# Nanobody design against the CI repressor from Acetobacter

Target, the Acetobacter CI repressor: MKTVHEIIAEMGGTRKAARLLSLPPSTVQSWKAKGRIPAERVLEIEAASGIDRACLRPDLFGDEQKVNEGIAA

Starting nanobody, numbered sequentially along the chain: QVQLVESGGGLVQAGGSLRLSCAASGRTDSISNSGWFRQAPGKEREFVAVVDASGGDTDYAHSVKGRFTISRDNAKNTVYLQMNSLKPEDTAVYYCAVSTLTSSGSYLFYWGQGTQVTVSS

Here is the predicted structure of the unmutated complex.
């Protein structure tokens, strides 16, 4: 499991991540401060970084265990 | 164990509104996030909206931001999705989902059976 800091570092740091996503660096910095990638950016970051969406937001996309039979899996 | 029952789906004209409900039962005190996903025929399931246990921290997919609102009523253990300004591309089966966080830091996911939303032009 990767932290937001680790995700941004893997993208080359805050300023490079902001350039890749066409966002202000302060926006990317706010994700690091909050400790969470915005859900609306998850697919874009996956495409730019190659980091799986389940690693980016395991609380939304993780499927490590299915307790109640899931239709969507 | 958590069980989820969705309701409120149906047929609606473009520009219209629907409100989905997801009632949770069982070990509801362990739920951290509650949310909605959707899957259209021939497409991958996509994230729609999520709300935290307090009801104060929400997040939305880009495609629905500004049109959909997620909320929860903790007294009823129910989460809602208010869908406004509906478009034909919102047509999908909508699934309620909740997550619980284990002591090991892993998430366990519980899913409802889904409710169909069809938006006609």

All structures and effects below come from computational prediction, not measurement, and real binding may differ.

## Step 1: F109N

F109N in CDR3 was predicted to bind more weakly than the starting design, which served as the template. Neither could be placed reliably on the target, so the cost of trading an aromatic ring for a small amide could not be traced to any contact.

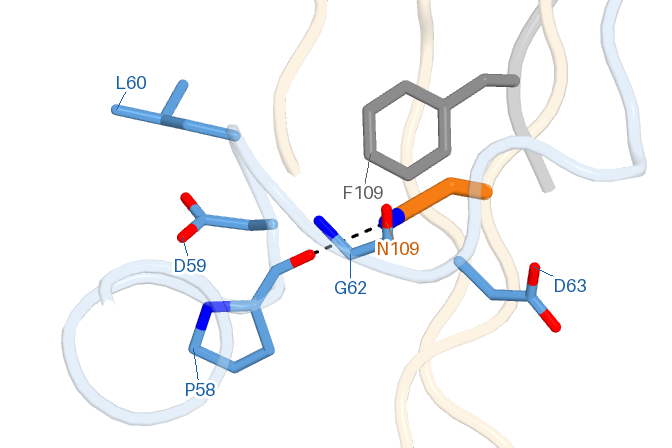
F109N near target P58, D59, L60, G62 and D63, with the old side chain in gray, the new one in orange and target residues in blue. The close-ups each come from a single predicted structure, whose polar contacts are dashed; the text follows the consensus of the predictions, so the two can differ.

## Step 2: Y107N

With Y107N, also in CDR3, predicted affinity decreased. A large aromatic side chain again gave way to asparagine, but the binding mode was uncertain before and after, leaving no structural explanation. The template stayed the same.

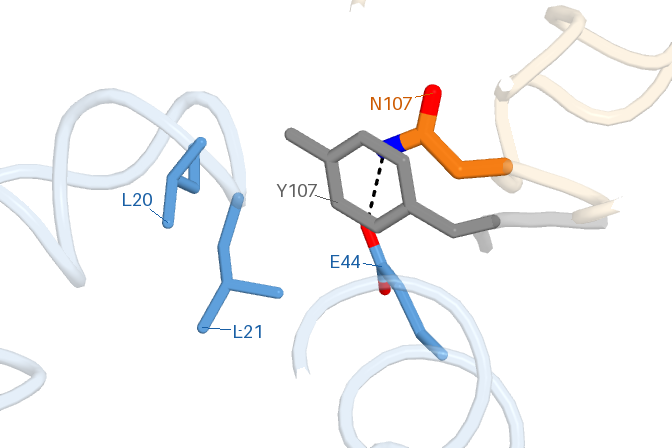
Y107N with target L20, L21 and E44, the old binder superimposed on the new pose.

## Step 3: D57F/F109L

D57F/F109L had lower predicted affinity than the template. It replaced a CDR2 carboxylate with a ring and a CDR3 ring with a branched aliphatic chain. No dependable complex emerged, and the effects of the two changes could not be separated. Neither was kept.

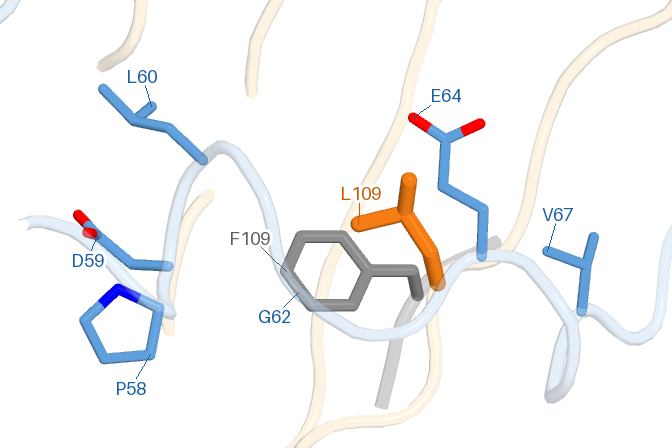
F109L beside target P58, D59, L60, G62, E64 and V67.

## Step 4: D59E

D59E in the binder's CDR2 was predicted to bind far more tightly. A well-defined complex now appeared, in which binder E59 formed salt bridges with target R36 and R57, lay against target R36 and A39, and hydrogen-bonded to the backbone of that alanine.

Glutamate has the same charge as aspartate but is longer by a methylene group. That reach probably let the carboxylate engage the arginines and the backbone together. This design became the template.

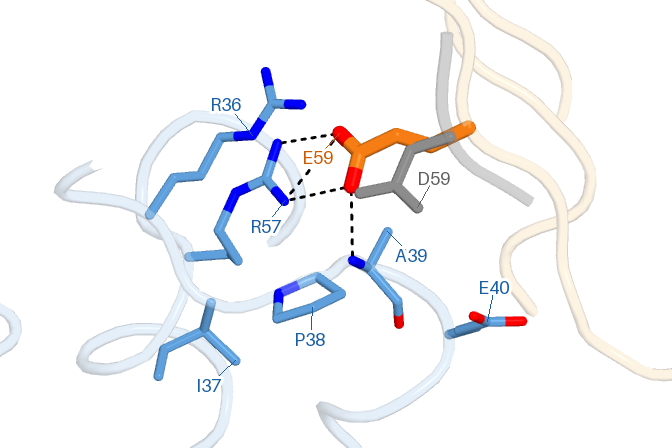
D59E among target R36, I37, P38, A39, E40 and R57.

## Step 5: Y107V/F109D

Predicted affinity fell sharply with Y107V/F109D in CDR3, and the defined binding mode disappeared. In the template, binder Y107 rested on target P58 and D59. Binder F109 lay against target D59, L60, G62 and Q65, and its backbone paired with those of target E64 and K66.

The changes removed both rings and put a negative charge near an acidic stretch of the target. Either could have been responsible, and both were dropped.

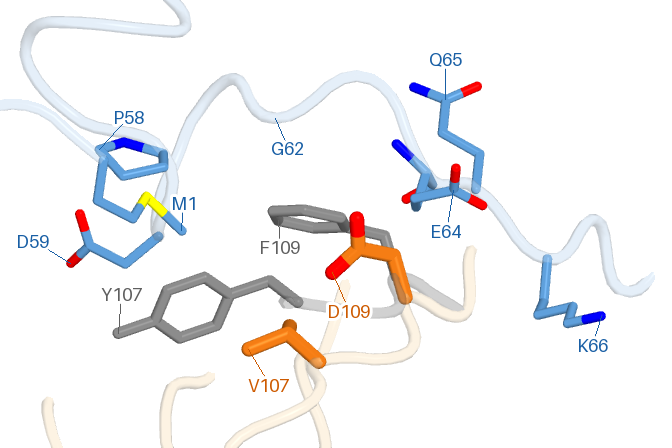
Y107V/F109D superimposed on the template's pose, with target M1, P58, D59, G62, E64, Q65 and K66.

## Step 6: T100V

T100V in CDR3 increased predicted affinity. Neither threonine nor valine made a consistent contact with the target. Further along the loop, binder F109 gained contact with target D63, while losing its packing against target Q65 and its backbone bond to target K66.

Replacing a hydroxyl with a methyl group may have altered how the loop settled, although the contacts did not establish a cause. V100 was carried forward.

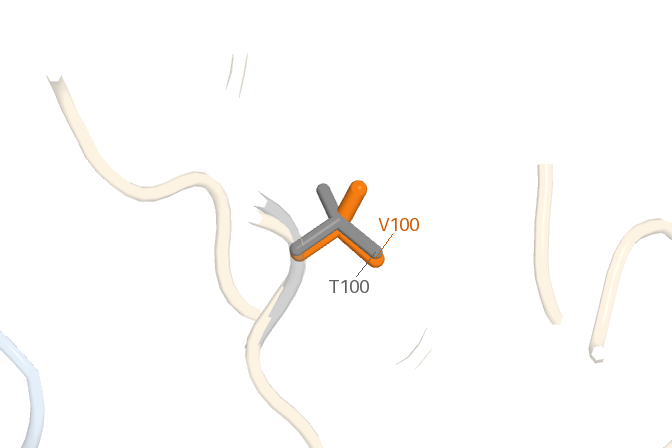
T100V, with no target residue close enough to be drawn.

## Step 7: Y107L

The Y107L variant was predicted to bind much more weakly. Binder Y107 had covered target P58 and D59, and with leucine there the complex could no longer be modelled with confidence.

This single change suggested that hydrophobicity alone was not enough at position 107. A flat aromatic ring can stack against proline in a way that branched leucine cannot. Y107 was retained.

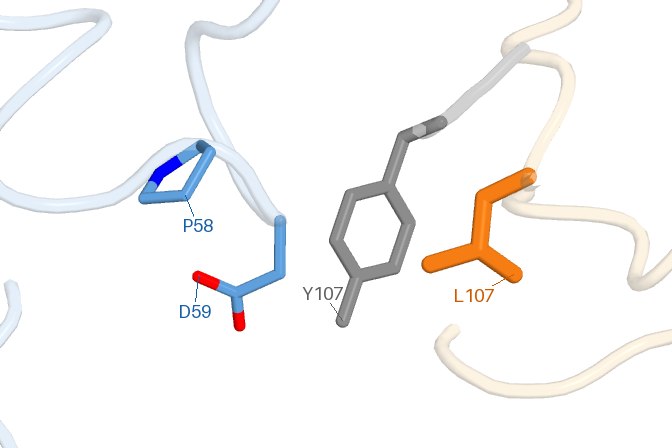
Y107L superimposed on the template's pose, beside target P58 and D59.

## Step 8: Y107R/F109M

For Y107R/F109M, predicted affinity was far lower, and the binder shifted on the target. Binder R107 still lay against target P58 and D59 and added a backbone bond to target D63. Binder M109 left the phenylalanine's contacts with target D59 and L60, touching target F61, G62 and E64 and pairing with the backbone of target D63 and Q65.

Binder N33 gained contacts with target D59 and L60, but the framework lost ground. Binder F47 moved from target L60 and F61 to target E40, and the salt bridge from binder E44 to target R53 broke. These losses plausibly outweighed the new bonds, and the template was kept.

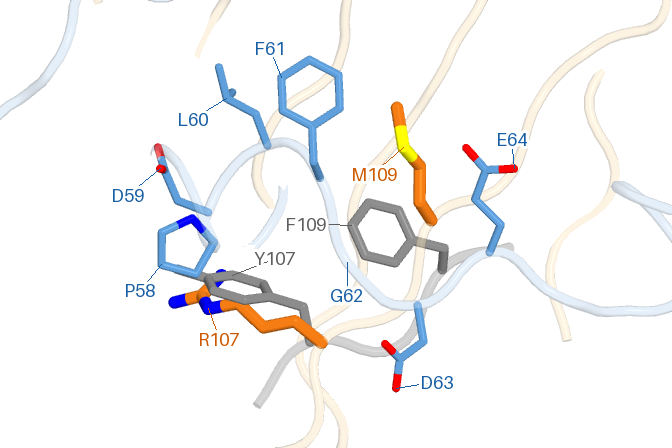
Y107R/F109M along the target segment from P58 to E64.

## Step 9: F109Y

F109Y lowered predicted affinity. Where phenylalanine had sat against target D59, L60, G62 and D63, tyrosine only grazed target D59, L60 and E64. Binder S99 gained a hydrogen bond to the backbone of target D59, but binder F47 lost contact with target L60.

The added hydroxyl apparently changed how the ring sat, at some cost to the packing around target L60. The change was discarded.

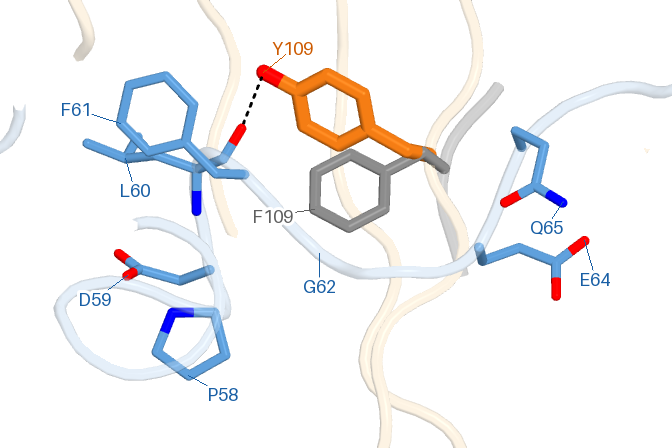
F109Y with target P58, D59, L60, F61, G62, E64 and Q65.

## Step 10: Y110W

Y110W in CDR3 was predicted to bind more weakly than the template. The tyrosine had no persistent target contact, whereas the larger tryptophan reached target A72, near the end of the chain. Meanwhile, binder F109 lost contact with target D63. A peripheral contact seemed a poor exchange for one at the main site, and Y110 remained.

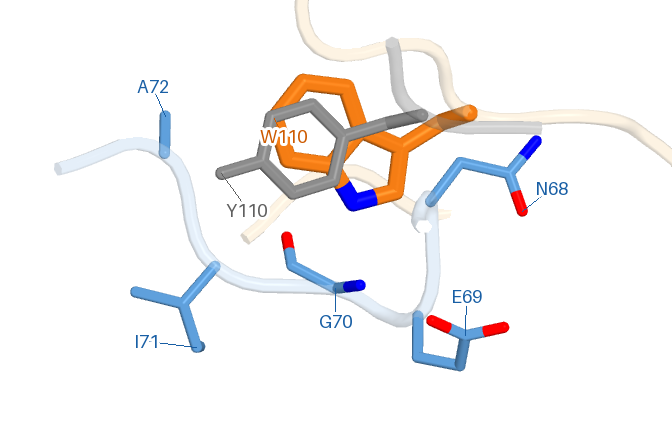
Y110W near target N68, E69, G70, I71 and A72.

## Step 11: D57Y

A large decrease in predicted affinity followed D57Y in CDR2. Binder D57 had formed a salt bridge with target R36, and the tyrosine variant had no reliable binding mode. A bulky neutral ring cannot supply that charge pairing, which suggested that target R36 favored acidic partners at both binder 57 and 59. The aspartate stayed.

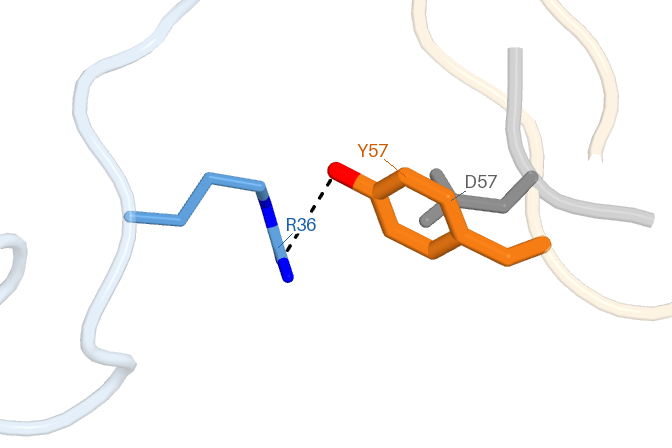
D57Y next to target R36.

## Step 12: L108I/F109Y

L108I/F109Y in CDR3 was predicted to bind far more weakly. Binder residue 108 moved from target Q65 to target K66. Binder Y109 kept the phenylalanine's contacts with target D59 and L60 and hydrogen-bonded to their backbones, but exchanged target G62 and D63 for target Q65. Its own backbone paired with target E64 and K66.

These plausible-looking contacts did not explain the size of the loss. Tyrosine had already been unfavorable alone, and the isoleucine may have compounded that. Neither was adopted.

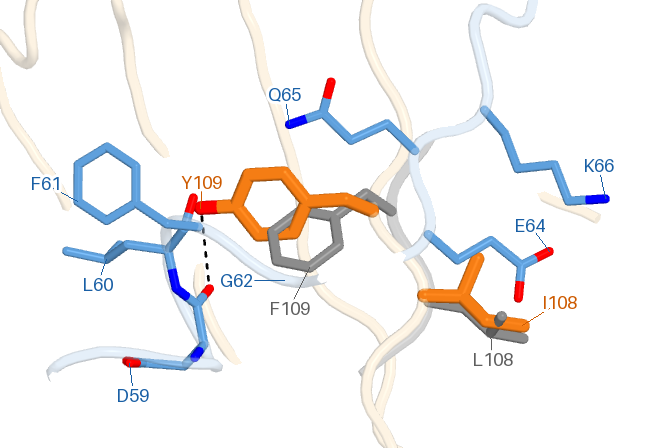
L108I/F109Y with target D59, L60, F61, G62, E64, Q65 and K66.

## Step 13: N33Y

With N33Y in CDR1, predicted affinity was much lower. Binder N33 had hydrogen-bonded to target D59, and after the change no trustworthy placement remained. Tyrosine can also donate a hydrogen bond, but it was probably too bulky for a site suited to a short amide. The template kept N33.

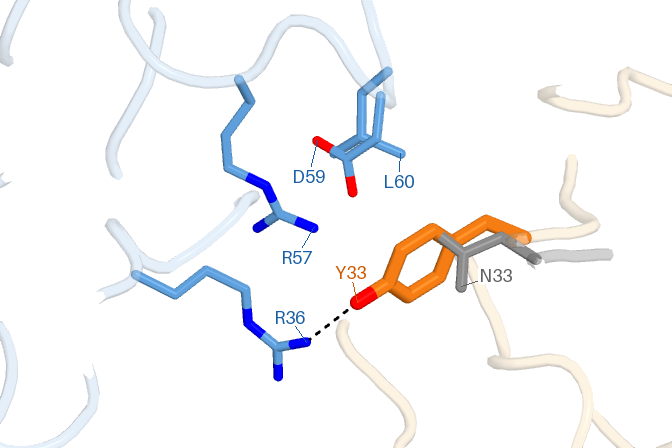
N33Y among target R36, R57, D59 and L60.

## Step 14: S106R/F109R

S106R/F109R in CDR3 was predicted to bind more tightly. Binder S106 had made no lasting target contact, while R106 formed a salt bridge with target D63. Binder R109 kept the phenylalanine's packing against target L60 and G62, gave up its packing against target D59 and D63, and hydrogen-bonded to the backbone of target D59 and L60. Binder S99 also bonded to the target D59 backbone.

Arginine offers a long chain for packing and a positive tip that donates hydrogen bonds, a reasonable match for this acidic stretch. Similar backbone bonds had not rescued Y109 in step 12, so charge may have mattered. The gain could not be assigned to either arginine alone, and both entered the template.

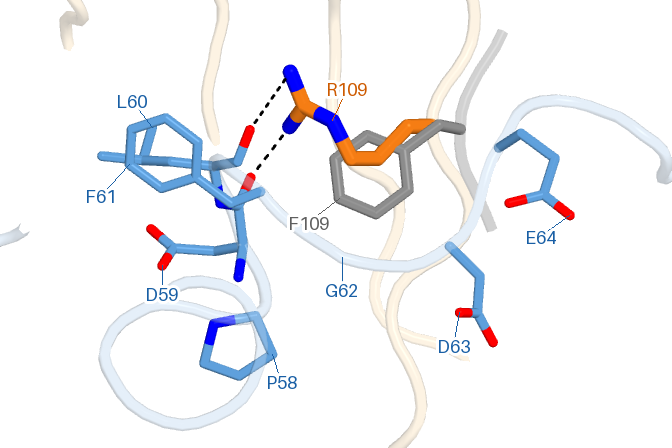
F109R along the target segment from P58 to E64.

## Step 15: R109I

Predicted affinity decreased with R109I. Isoleucine lost the arginine's hydrogen bonds to target D59 and L60 and its packing against target L60. It sat on target G62 and D63 instead, with backbone bonds to target D63 and Q65. Binder R45 gained a salt bridge with target E64, and binder Y107 a backbone bond to target D63, but binder F47 left target F61.

As in step 8, new bonds further along the target chain did not appear to compensate for a looser hold around target L60 and F61. R109 was retained.

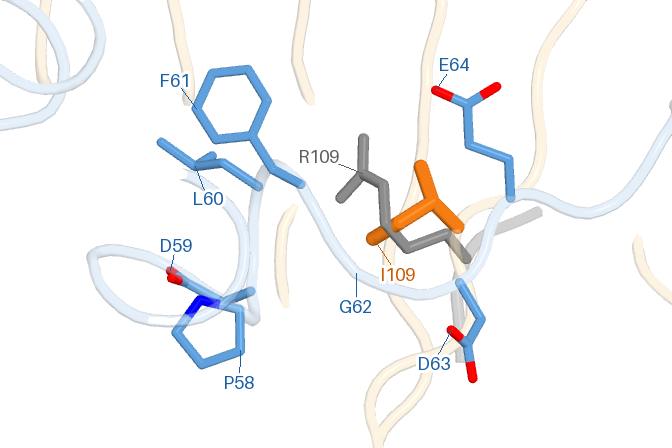
R109I with target P58, D59, L60, F61, G62, D63 and E64.

## Step 16: Y107L/R109V

Y107L/R109V had much lower predicted affinity, and its position on the target became uncertain. It removed both the ring covering target P58 and D59 and the arginine bonded to the backbone of target D59 and L60. Y107L alone had been very damaging in step 7, so the valine's share was unclear. The template was unchanged.

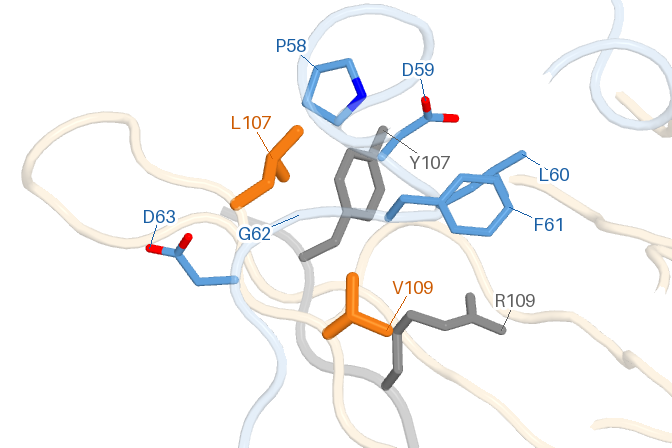
Y107L/R109V superimposed on the template's pose, with target P58 through D63.

## Step 17: D57W/R109W

D57W/R109W, spanning CDR2 and CDR3, was predicted to bind far more weakly. In the template, binder D57 formed salt bridges with target K34 and R36, while binder R109 held target D59, L60 and G62. With bulky tryptophans replacing both charged residues, no convincing complex remained. The result was consistent with step 11 but isolated neither position, and both changes were dropped.

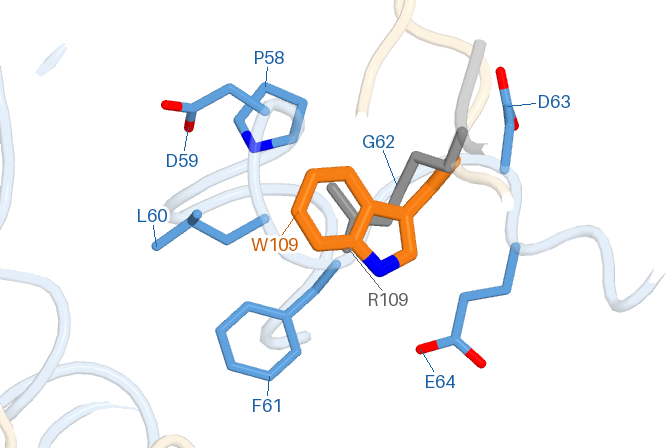
R109W beside the target segment from P58 to E64.

## Step 18: L108I/Y110F

L108I/Y110F in CDR3 left predicted affinity essentially unchanged. Binder L108 had rested on target V67, whereas isoleucine only brushed target D63 and Q65. Binder residue 110 went from slight contact with target V67 and I71 to packing against target Q65. These conservative changes seemed merely to rearrange the edge of the interface, and the template was kept.

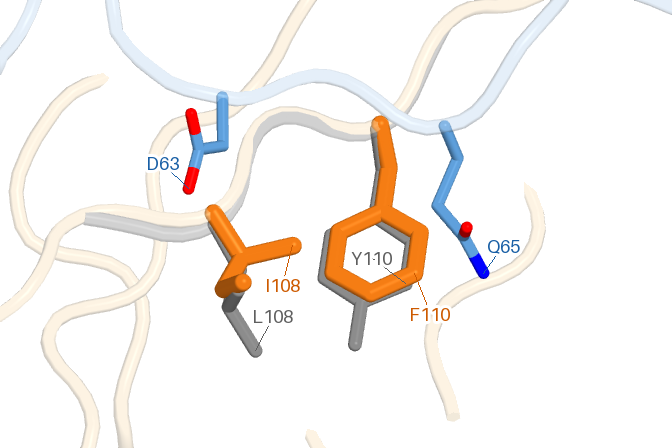
L108I/Y110F near target D63 and Q65, the old binder superimposed on the new pose.

## Step 19: G105D/L108D

Predicted affinity increased with G105D/L108D in CDR3. Binder G105 had only skimmed target M1, and aspartate now lay against it. Binder D108 gave up the leucine's contact with target V67 and found no regular partner.

A side chain at 105 may have steadied the loop against the target's N-terminus, and a charged residue may have suited an exposed position 108. The contacts did not show which mattered. Both changes were kept.

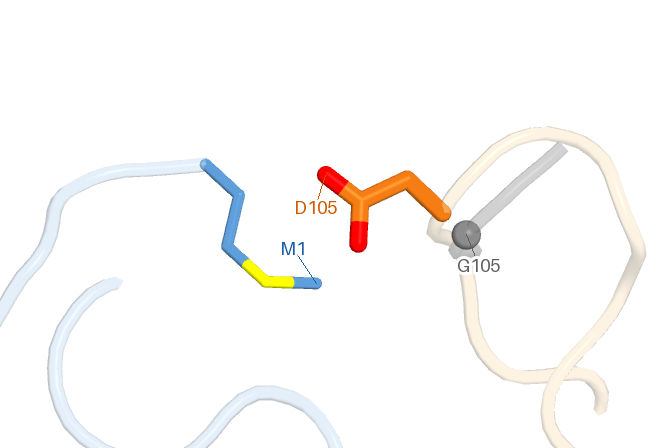
G105D next to target M1, the old binder superimposed on the new pose.

## The final design

The best design carried D59E/T100V/G105D/S106R/L108D/F109R. It was predicted to bind far more tightly than the starting nanobody, with a confidently modelled interface.

Final sequence: QVQLVESGGGLVQAGGSLRLSCAASGRTDSISNSGWFRQAPGKEREFVAVVDASGGDTEYAHSVKGRFTISRDNAKNTVYLQMNSLKPEDTAVYYCAVSVLTSSDRYDRYWGQGTQVTVSS

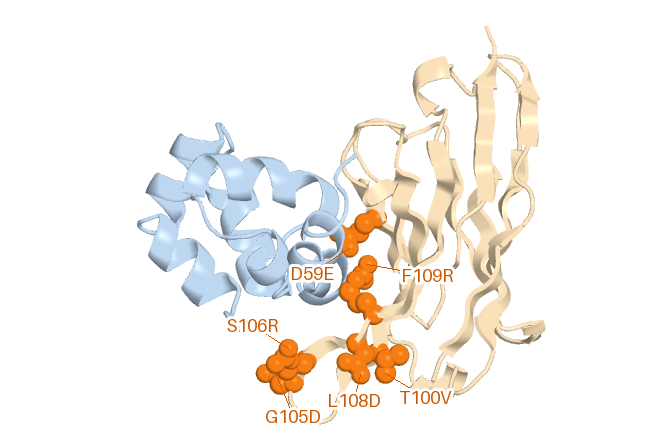
The whole final complex, with the target in pale blue, the binder in pale orange and the side chains that differ from the start as orange spheres.

## What the predictions favor for this target

The predictions favored acidic CDR2 side chains facing the target's arginines. Binder E59, the source of the only large gain, reached target R36, R57 and the A39 backbone, while binder D57 also paired with target R36. Every variant with an aromatic residue at 57 had lower predicted affinity.

The target segment from P58 to D63 called for both packing and hydrogen bonds. The preferred partners were tyrosine at binder 107 over target P58 and D59, a compact asparagine at binder 33 for target D59, and arginine at binder 109. In the final model, R109 bonded to the backbone of target D59 and L60 and had taken over the salt bridge to target D63 from binder R106. Binder S99 bonded to the target D59 backbone, and binder W111 to target D63.

Binder F37, F47 and V50 surrounded target L60, with F47 also touching target A39 and F61. Framework salt bridges joined binder E44 to target R53 and binder K65 to target E40. These positions were never varied, but predicted affinity fell whenever F47 was seen to lose target L60 or F61.

Elsewhere in CDR3, the predictions favored valine at binder 100 and the pair of aspartates at 105 and 108, for less certain reasons. They argued against replacing binder Y107, putting a large ring at binder 33, using tyrosine or isoleucine at binder 109, or trading contacts around target L60 for new ones toward the target's C-terminal tail.